# A helical minibinder for an archaeal nucleotidyltransferase domain

The target was a nucleotidyltransferase domain-containing protein from Archaea: MQIIRDTVINEARKEGVKVKDIILFGSRARGDYKEDSDWDLLIVVGSSPDRESVRRLQYRIYRALSRNRIYCDIIVVSEEYYVKYKNIVGTIAYYAHQEGKRVE

The starting design was a 90-residue minibinder: SAEEIIERADRALRKLRRQMRKLDALLESGMDLEEKIEALKKVIKVADKMAKKLRKEVDENPAISQKQEKKLDILEVQLEVVKDQLKELQ

A model of the two together, with the target as the first chain:
Amino acid sequence: MQIIRDTVINEARKEGVKVKDIILFGSRARGDYKEDSDWDLLIVVGSSPDRESVRRLQYRIYRALSRNRIYCDIIVVSEEYYVKYKNIVGTIAYYAHQEGKRVE
Amino acid sequence: SAEEIIERADRALRKLRRQMRKLDALLESGMDLEEKIEALKKVIKVADKMAKKLRKEVDENPAISQKQEKKLDILEVQLEVVKDQLKELQ
């Protein structure tokens, strides 16, 4: 988990983005996963980046993790989005809030 | 259909992940990678075609949820990374 946290923070810094939280969610967080189940990471950032900046950061993080042979689905959201949607059923923020485990 | 978008994107993502893990194992061993590179190329080709079809469906459907659009973004981003990594191997 330290490699994941260090990689995410380093790539976000290169884009001028502050990471507020990194949350593992989905079947891997719940413990009901299969061998080929997704690894789902929600990355909460302190800015409100536009869609293109979000995709660029997702690209950089996935690429850096994959070079370390770590394959995760990366979703970047603003802190504002996370706070707004974490209690709304059906959103990714909701499931990350309910079942997620902080990547420390 | 909108409900199928997540399922189709997830299937493409699983195939990509599986092929990348197979390639990683061969890179660690130092074995000849030609067969695995060709298998990865085939999976990328199919997944890229699916991603383009799904993007058209998403752009044409005003009822697409944020979850569906984020899933397609995941597929598109990972395809872009894997294509760039494949270029580095050739």

The site on the target included a helical face bearing Arg51, Arg55, Tyr59 and Tyr62, a strand carrying Asp73 to Ile75, and a patch formed by Tyr81 and Ile92. Binder helix 3 lay across these surfaces. Binder helix 1 faced the target's loops, meeting the acidic Asp36 and Asp38 and, further along, Arg69 and Tyr71.

All structures and effects on binding described here were computed with a model, and none was measured. Each trial mutated the baseline, meaning the best binder design up to that point, and was compared with it.

## Helix 3 along the target's strand and helices

Trial 1 tested Ile74→Tyr in helix 3, where the isoleucine rested against target Asp73 and Ile75. The variant was predicted to bind far worse and was set aside. The model could not place it reliably on the target, so there were no new contacts to interpret. One possibility is that an aromatic ring was too large to fit against the strand.

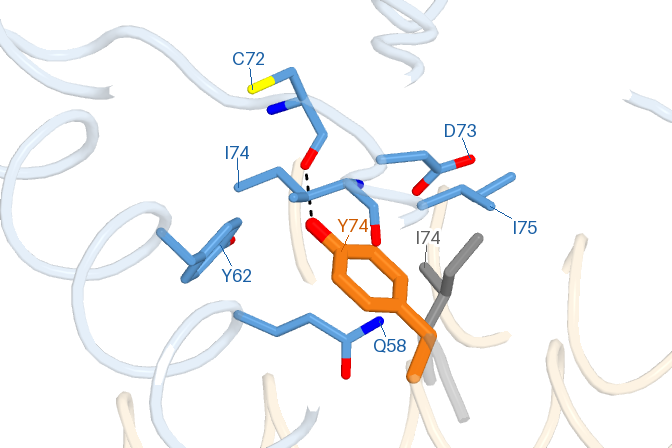
Ile74→Tyr, with the old side chain in gray, the new one in orange, and target residues including Asp73, Ile74 and Ile75 in blue. Throughout, dashed lines are the polar contacts of just the one model drawn; the text goes by what most predictions agree on, which may be fewer bonds.

In trial 2, Asp73→Glu lengthened a helix 3 side chain that formed salt bridges with target Arg51 and Arg55. Predicted binding was about the same, so aspartate stayed. The glutamate paired only with target Arg55, while binder Arg17 gained a bridge to target Asp73. Keeping a negative charge beside the arginines may have made the exchange easy to tolerate.

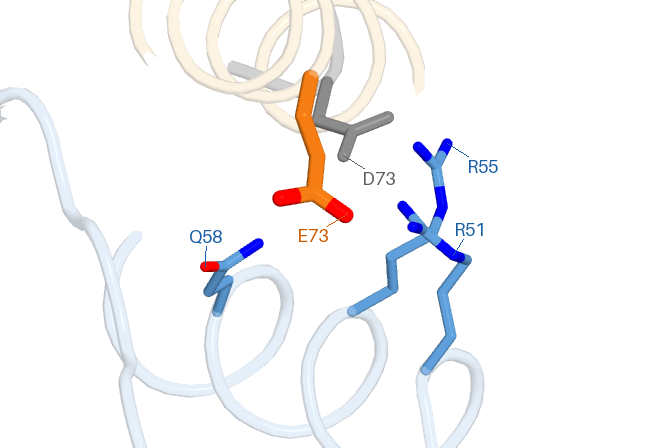
Asp73→Glu beside target Arg51, Arg55 and Gln58.

Trial 3, Gln66→Tyr, replaced a glutamine near the start of helix 3 that lay against target Tyr81 and hydrogen-bonded to it. The prediction hardly moved, and the baseline stood. The tyrosine touched target Tyr81 and Ile92 without the hydrogen bond, perhaps an even trade of polar for nonpolar contact.

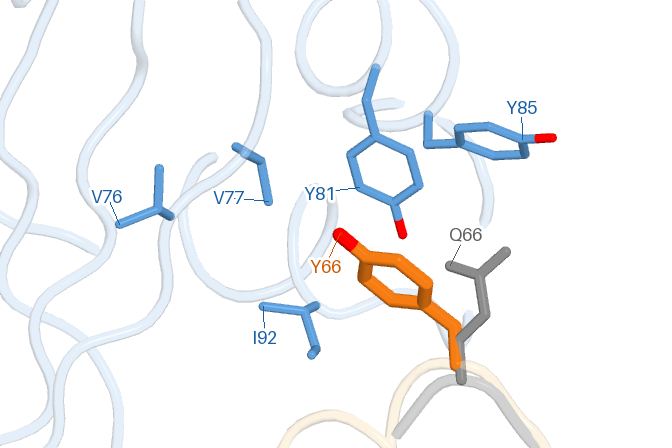
Gln66→Tyr near target Tyr81, Tyr85 and Ile92.

Trial 4 reversed a charge in helix 3 with Lys71→Glu. The lysine had only grazed target Asp73. This design was predicted to bind better and became the baseline. Glu71 made no lasting target contact, but helix 1 shifted its contacts: binder Arg17 bridged to target Asp73, and binder Glu28 met and hydrogen-bonded to target Tyr71. Binder Met20 and Arg21 lost contact with that tyrosine, as did binder Asp24 with target Arg69. The benefit was probably indirect, with removal of the lysine perhaps letting Arg17 approach the strand's aspartate.

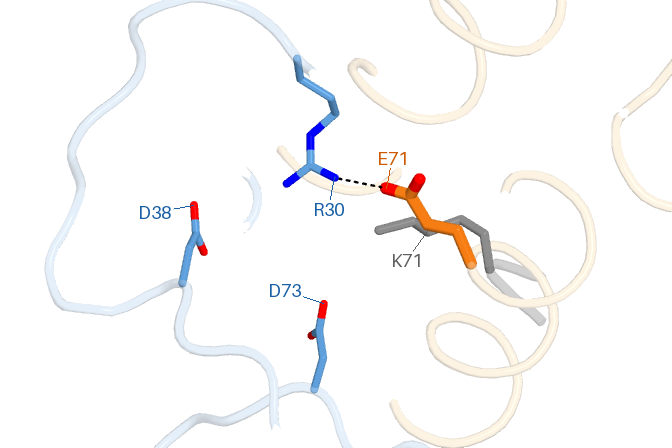
Lys71→Glu with target Arg30, Asp38 and Asp73.

## Around the target's Tyr71, Tyr62 and Tyr59

Trial 5 introduced Asp24→His in helix 1, where the aspartate leaned on target Tyr71. The model predicted better binding, and the mutation was carried forward with Glu71. Histidine kept that contact and added a hydrogen bond to target Tyr62, while binder Glu28 formed a salt bridge with target Arg69. A polar ring plausibly suited the spot because it could lie against one tyrosine while bonding to the other.

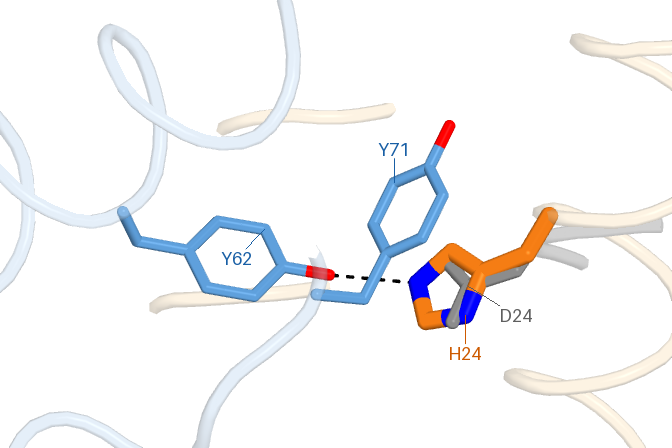
Asp24→His beside target Tyr62 and Tyr71.

One helical turn along, trial 6 made Glu28→Met. The glutamate lay against target Arg69 and Tyr71, with a salt bridge to the former and a hydrogen bond to the latter. The variant was predicted to bind about equally well and was not kept. Methionine still touched the tyrosine, and a backbone hydrogen bond linked it to the arginine, which may have offset the lost charge pair.

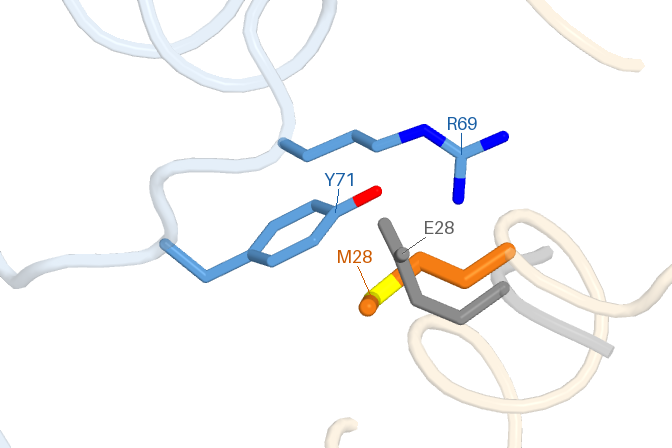
Glu28→Met beside target Arg69 and Tyr71.

Trial 7, Glu80→Tyr, replaced a helix 3 residue that bridged to target Arg55 and rested on target Tyr59. Computed binding stayed level, leaving the baseline in place. The new ring preserved the Tyr59 contact but not the salt bridge. Binder Val77 also lost touch with target Arg55, and binder Glu28 lost its bridge to target Arg69. These interactions appeared dispensable in this setting.

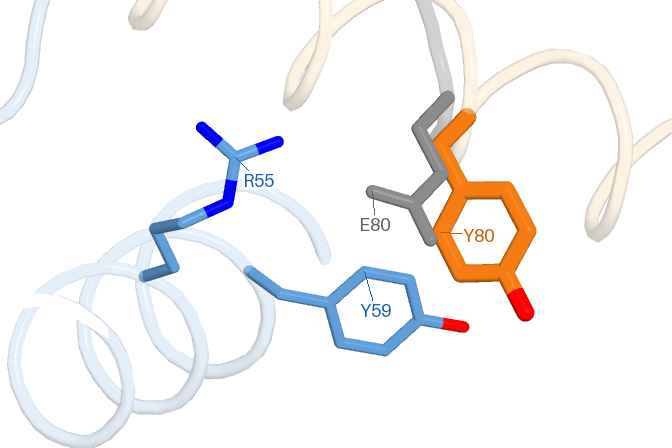
Glu80→Tyr with target Arg55 and Tyr59.

## The acidic loop and the helical face

In trial 8, Arg17→Gln removed a helix 1 charge that paired with target Asp73 but also sat near the positive target Arg30. No real change in binding was predicted, and arginine was retained. Glutamine only brushed target Asp38, which formed a salt bridge with binder Arg21. Losing both an attraction and a repulsion may have left the balance intact.

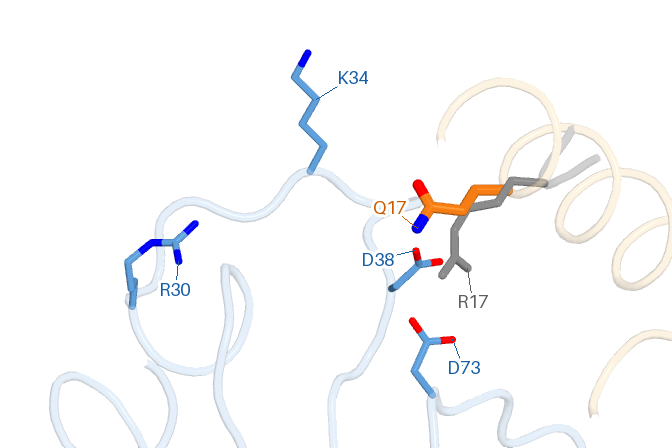
Arg17→Gln among target Arg30, Lys34, Asp38 and Asp73.

Trial 9 changed the neighboring residue, which had no persistent target contact, with Arg18→Gly. Predicted binding was similar, so the baseline remained. Glycine made no steady contact either. Binder Arg17 bridged to target Asp38 and binder Arg21 touched target Asp36, while binder Glu28 lost its bridge to target Arg69. The side chain at position 18 probably added little to the interface, although glycine generally makes a helix less stable.

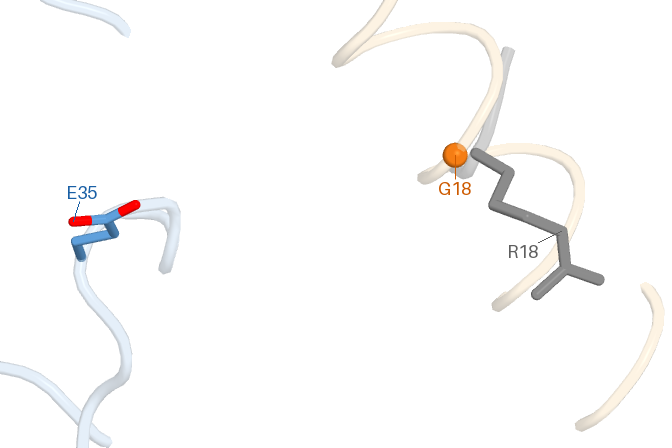
Arg18→Gly with target Glu35.

Back in helix 3, trial 10 tested Glu80→Thr, again replacing the partner of target Arg55 and Tyr59. It was predicted to bind much like the baseline and was not adopted. Threonine touched only the tyrosine. Elsewhere, binder Arg17 gained a bridge to target Asp38, and binder Glu28 lost its bridge to target Arg69. Since glutamate, tyrosine and threonine fared alike, position 80 seemed to need no particular size or charge.

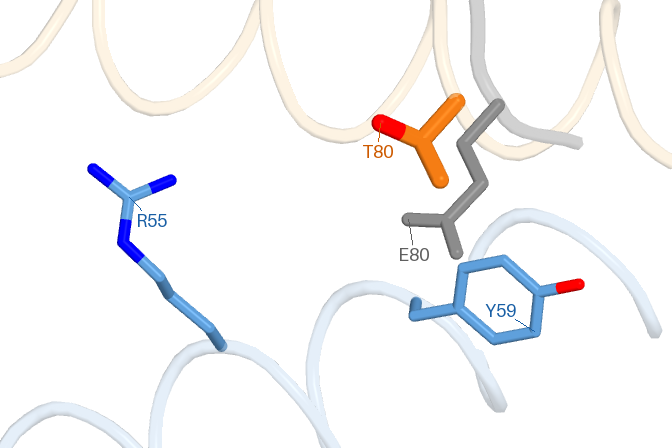
Glu80→Thr with target Arg55 and Tyr59.

Trial 11, Arg21→Glu, reversed the charge of a helix 1 residue in glancing contact with target Asp36. The prediction was essentially unchanged, and the mutation was dropped. The glutamate sat near the like-charged target Asp38, binder Glu71 came close to target Asp32, and binder Ile74 lost contact with target Ile75. These apparently unfavorable shifts did not explain the neutral result.

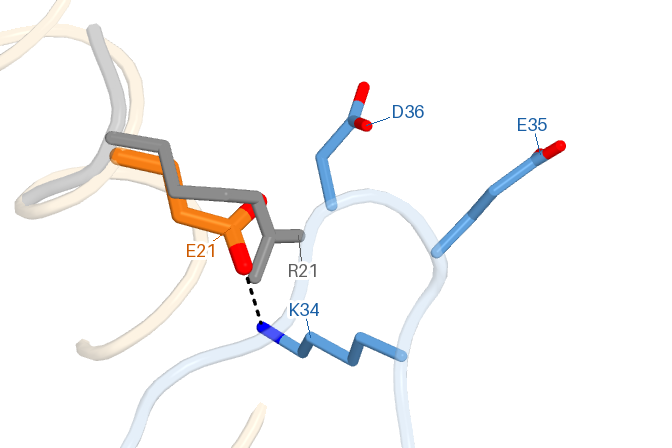
Arg21→Glu near target Lys34, Glu35 and Asp36.

## Polar contacts at target Tyr62 and the Arg69 loop

Trial 12 made His24→Gln, where the helix 1 histidine hydrogen-bonded to target Tyr62 and lay against target Tyr71. Modelled binding was comparable, and histidine stayed. Glutamine reproduced both interactions, while binder Arg17 gained a bridge to target Asp38 and binder Glu28 lost its bridge to target Arg69. This suggested that the ring was optional, and that what mattered was a polar group able to reach target Tyr62, as the original aspartate had not.

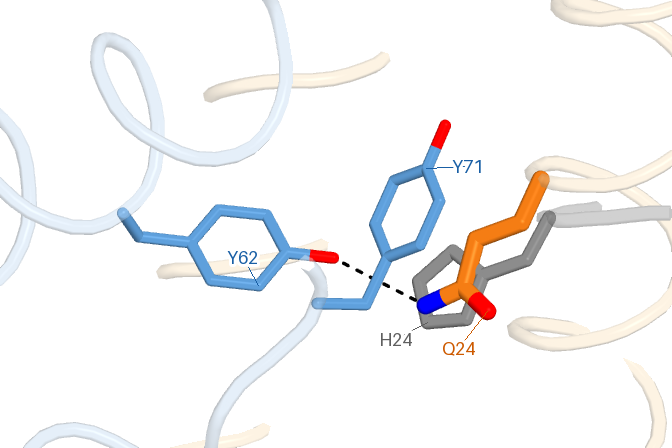
His24→Gln beside target Tyr62 and Tyr71.

In trial 13, Gln78→Thr shortened a helix 3 side chain that rested on target Tyr62 and hydrogen-bonded to target Asp73. The variant was predicted to bind worse, so glutamine was retained. Threonine kept the tyrosine contact but lost the hydrogen bond, probably because its hydroxyl could not span the distance to the strand.

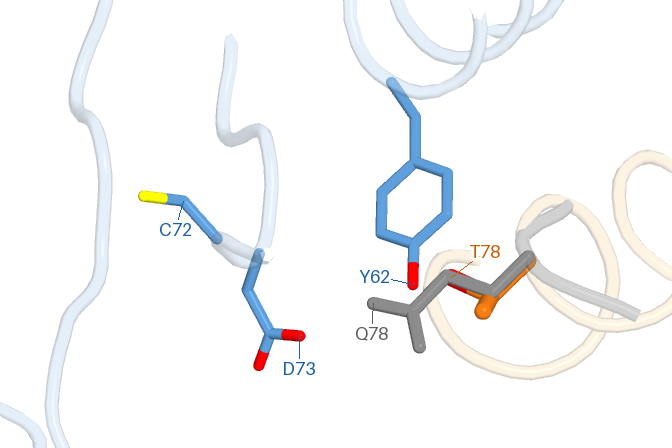
Gln78→Thr with target Tyr62, Cys72 and Asp73.

Trial 14, Glu28→Asp, shortened the helix 1 acid that bridged to target Arg69 and hydrogen-bonded to target Tyr71. Better binding was predicted, and Asp28 joined Glu71 and His24 in the baseline. Aspartate made the same kinds of contact as glutamate. Further along the helix, binder Arg17 gained a salt bridge to target Asp38, and binder Arg21 settled against and bridged to target Asp36. The shorter side chain may have seated helix 1 more favorably, though its own contacts did not account for the gain.

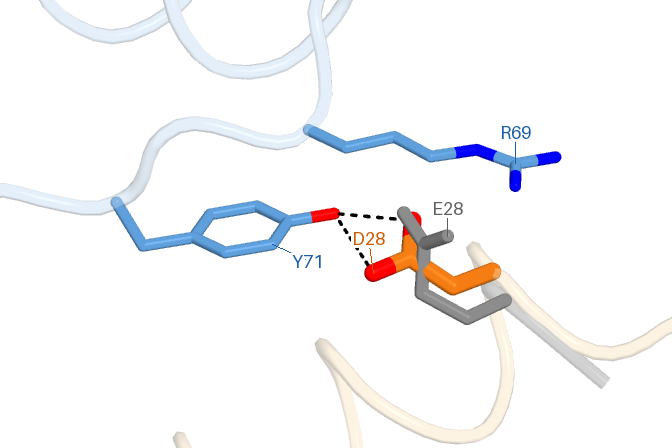
Glu28→Asp beside target Arg69 and Tyr71.

## Along the length of helix 3

Trial 15 combined Lys70→Met + Ile74→Ser + Glu88→Gln. In the baseline, binder Lys70 had no stable target contact, binder Ile74 touched target Asp73, and binder Glu88 bridged to target Arg63 and Arg67. The combination was predicted to bind better, and all three mutations were carried forward.

Met70 nestled against target Ile75, Tyr81 and Ile92, Ser74 hydrogen-bonded to the backbone of target Ile74, and Gln88 had no lasting partner. Binder Gln66 regained its contact and hydrogen bond with target Tyr81, and binder Arg21 bridged to target Asp38. Flexible, nonpolar methionine plausibly suited the hydrophobic patch, and a small hydroxyl the strand's backbone. No mutation was tested alone, however, so none could be given the credit.

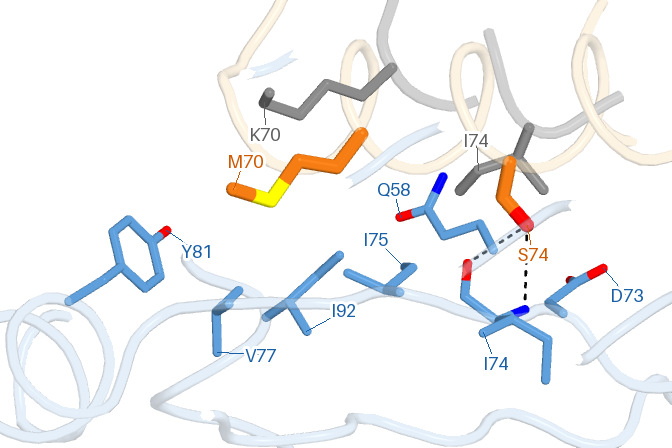
Lys70→Met + Ile74→Ser with target residues including Ile74, Ile75, Tyr81 and Ile92.

Trial 16, Asp73→Gly, removed the binder side chain that paired with target Arg51. Predicted binding held steady, and the baseline was kept. Glycine made only faint contact with target Arg55. As in trial 2, the bridge to target Arg51 seemed to contribute little, as is common for salt bridges exposed to water.

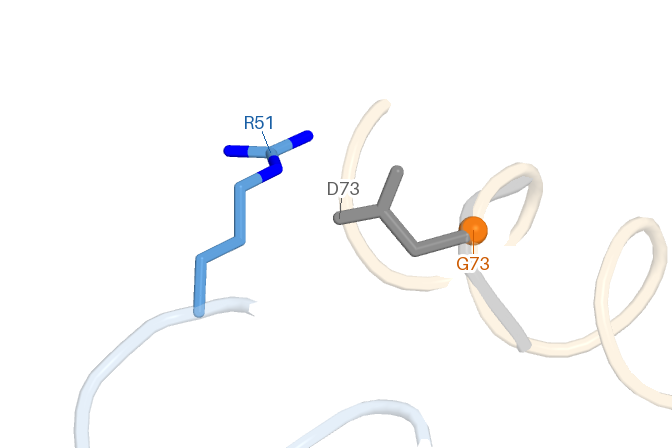
Asp73→Gly beside target Arg51.

## Helix 1 against the target's loops

Trial 17 applied Asp28→Glu to the residue bonded to target Arg69 and Tyr71. The reversion was predicted to bind about as well, and aspartate stayed. Glutamate preserved the packing, salt bridge and hydrogen bond. The advantage seen in trial 14 may therefore have depended on the surrounding sequence, and did not establish a general preference for the shorter acid.

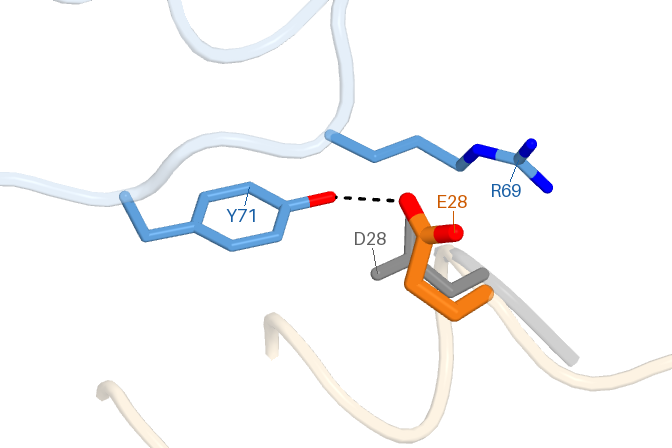
Asp28→Glu beside target Arg69 and Tyr71.

In trial 18, Arg21→Lys replaced an arginine that touched target Asp36 and bridged to target Asp38. The model predicted similar binding, so arginine remained. Lysine instead hydrogen-bonded to the backbone of target Asp36. With glutamate also tolerated earlier, position 21 appeared to be permissive.

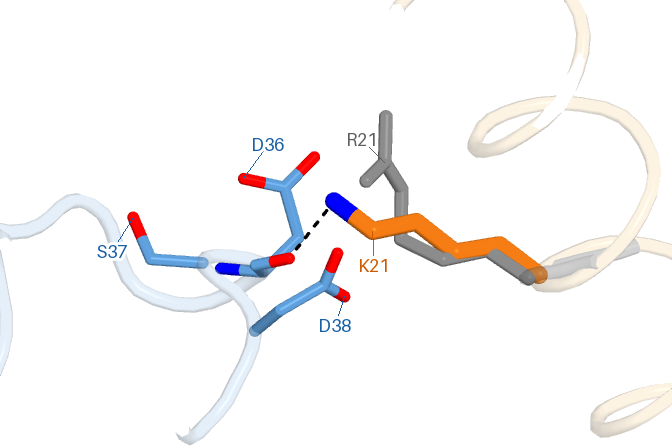
Arg21→Lys near target Asp36, Ser37 and Asp38.

## The interface as a whole

The best design came from trial 15 and carried Asp24→His + Glu28→Asp + Lys70→Met + Lys71→Glu + Ile74→Ser + Glu88→Gln. It was predicted to bind far better than the start, with a confidently modelled interface.

Its sequence was: SAEEIIERADRALRKLRRQMRKLHALLDSGMDLEEKIEALKKVIKVADKMAKKLRKEVDENPAISQKQEMELDSLEVQLEVVKDQLKQLQ

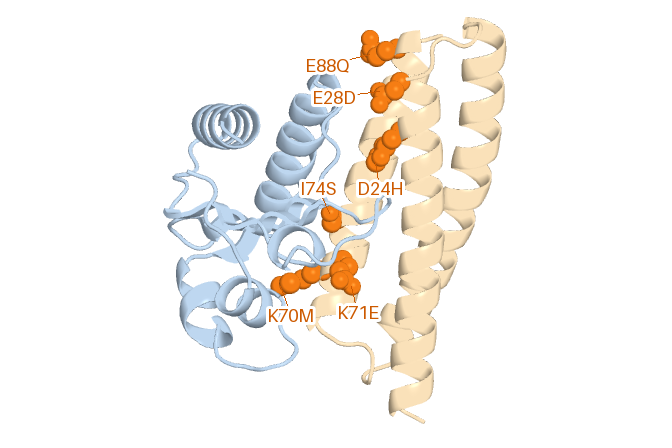
The final complex, with the target in pale blue, the binder in pale orange, and side chains that differ from the start as orange spheres.

On binder helix 3, the predictions favored a glutamine at 78, long enough to reach target Asp73, and glutamate over lysine at 71. They also favored nonpolar Met70 and small, polar Ser74, though only as a set with Gln88. Binder Val77 and Val81 covered the helical face around target Tyr59, and binder Asp84 and Gln85 hydrogen-bonded to target Tyr59 and Ser66, respectively, but these positions were never varied.

On helix 1, the predictions favored histidine or glutamine at 24, linking target Tyr62 and Tyr71. An acid at 28 suited target Arg69 and Tyr71, although methionine was tolerated. Individual charges at binder positions 17, 18, 21, 73 and 80 mattered little. The choices to avoid, by these predictions, were a bulky ring such as tyrosine at binder position 74 and a side chain at 78 too short to hydrogen-bond to the target's strand.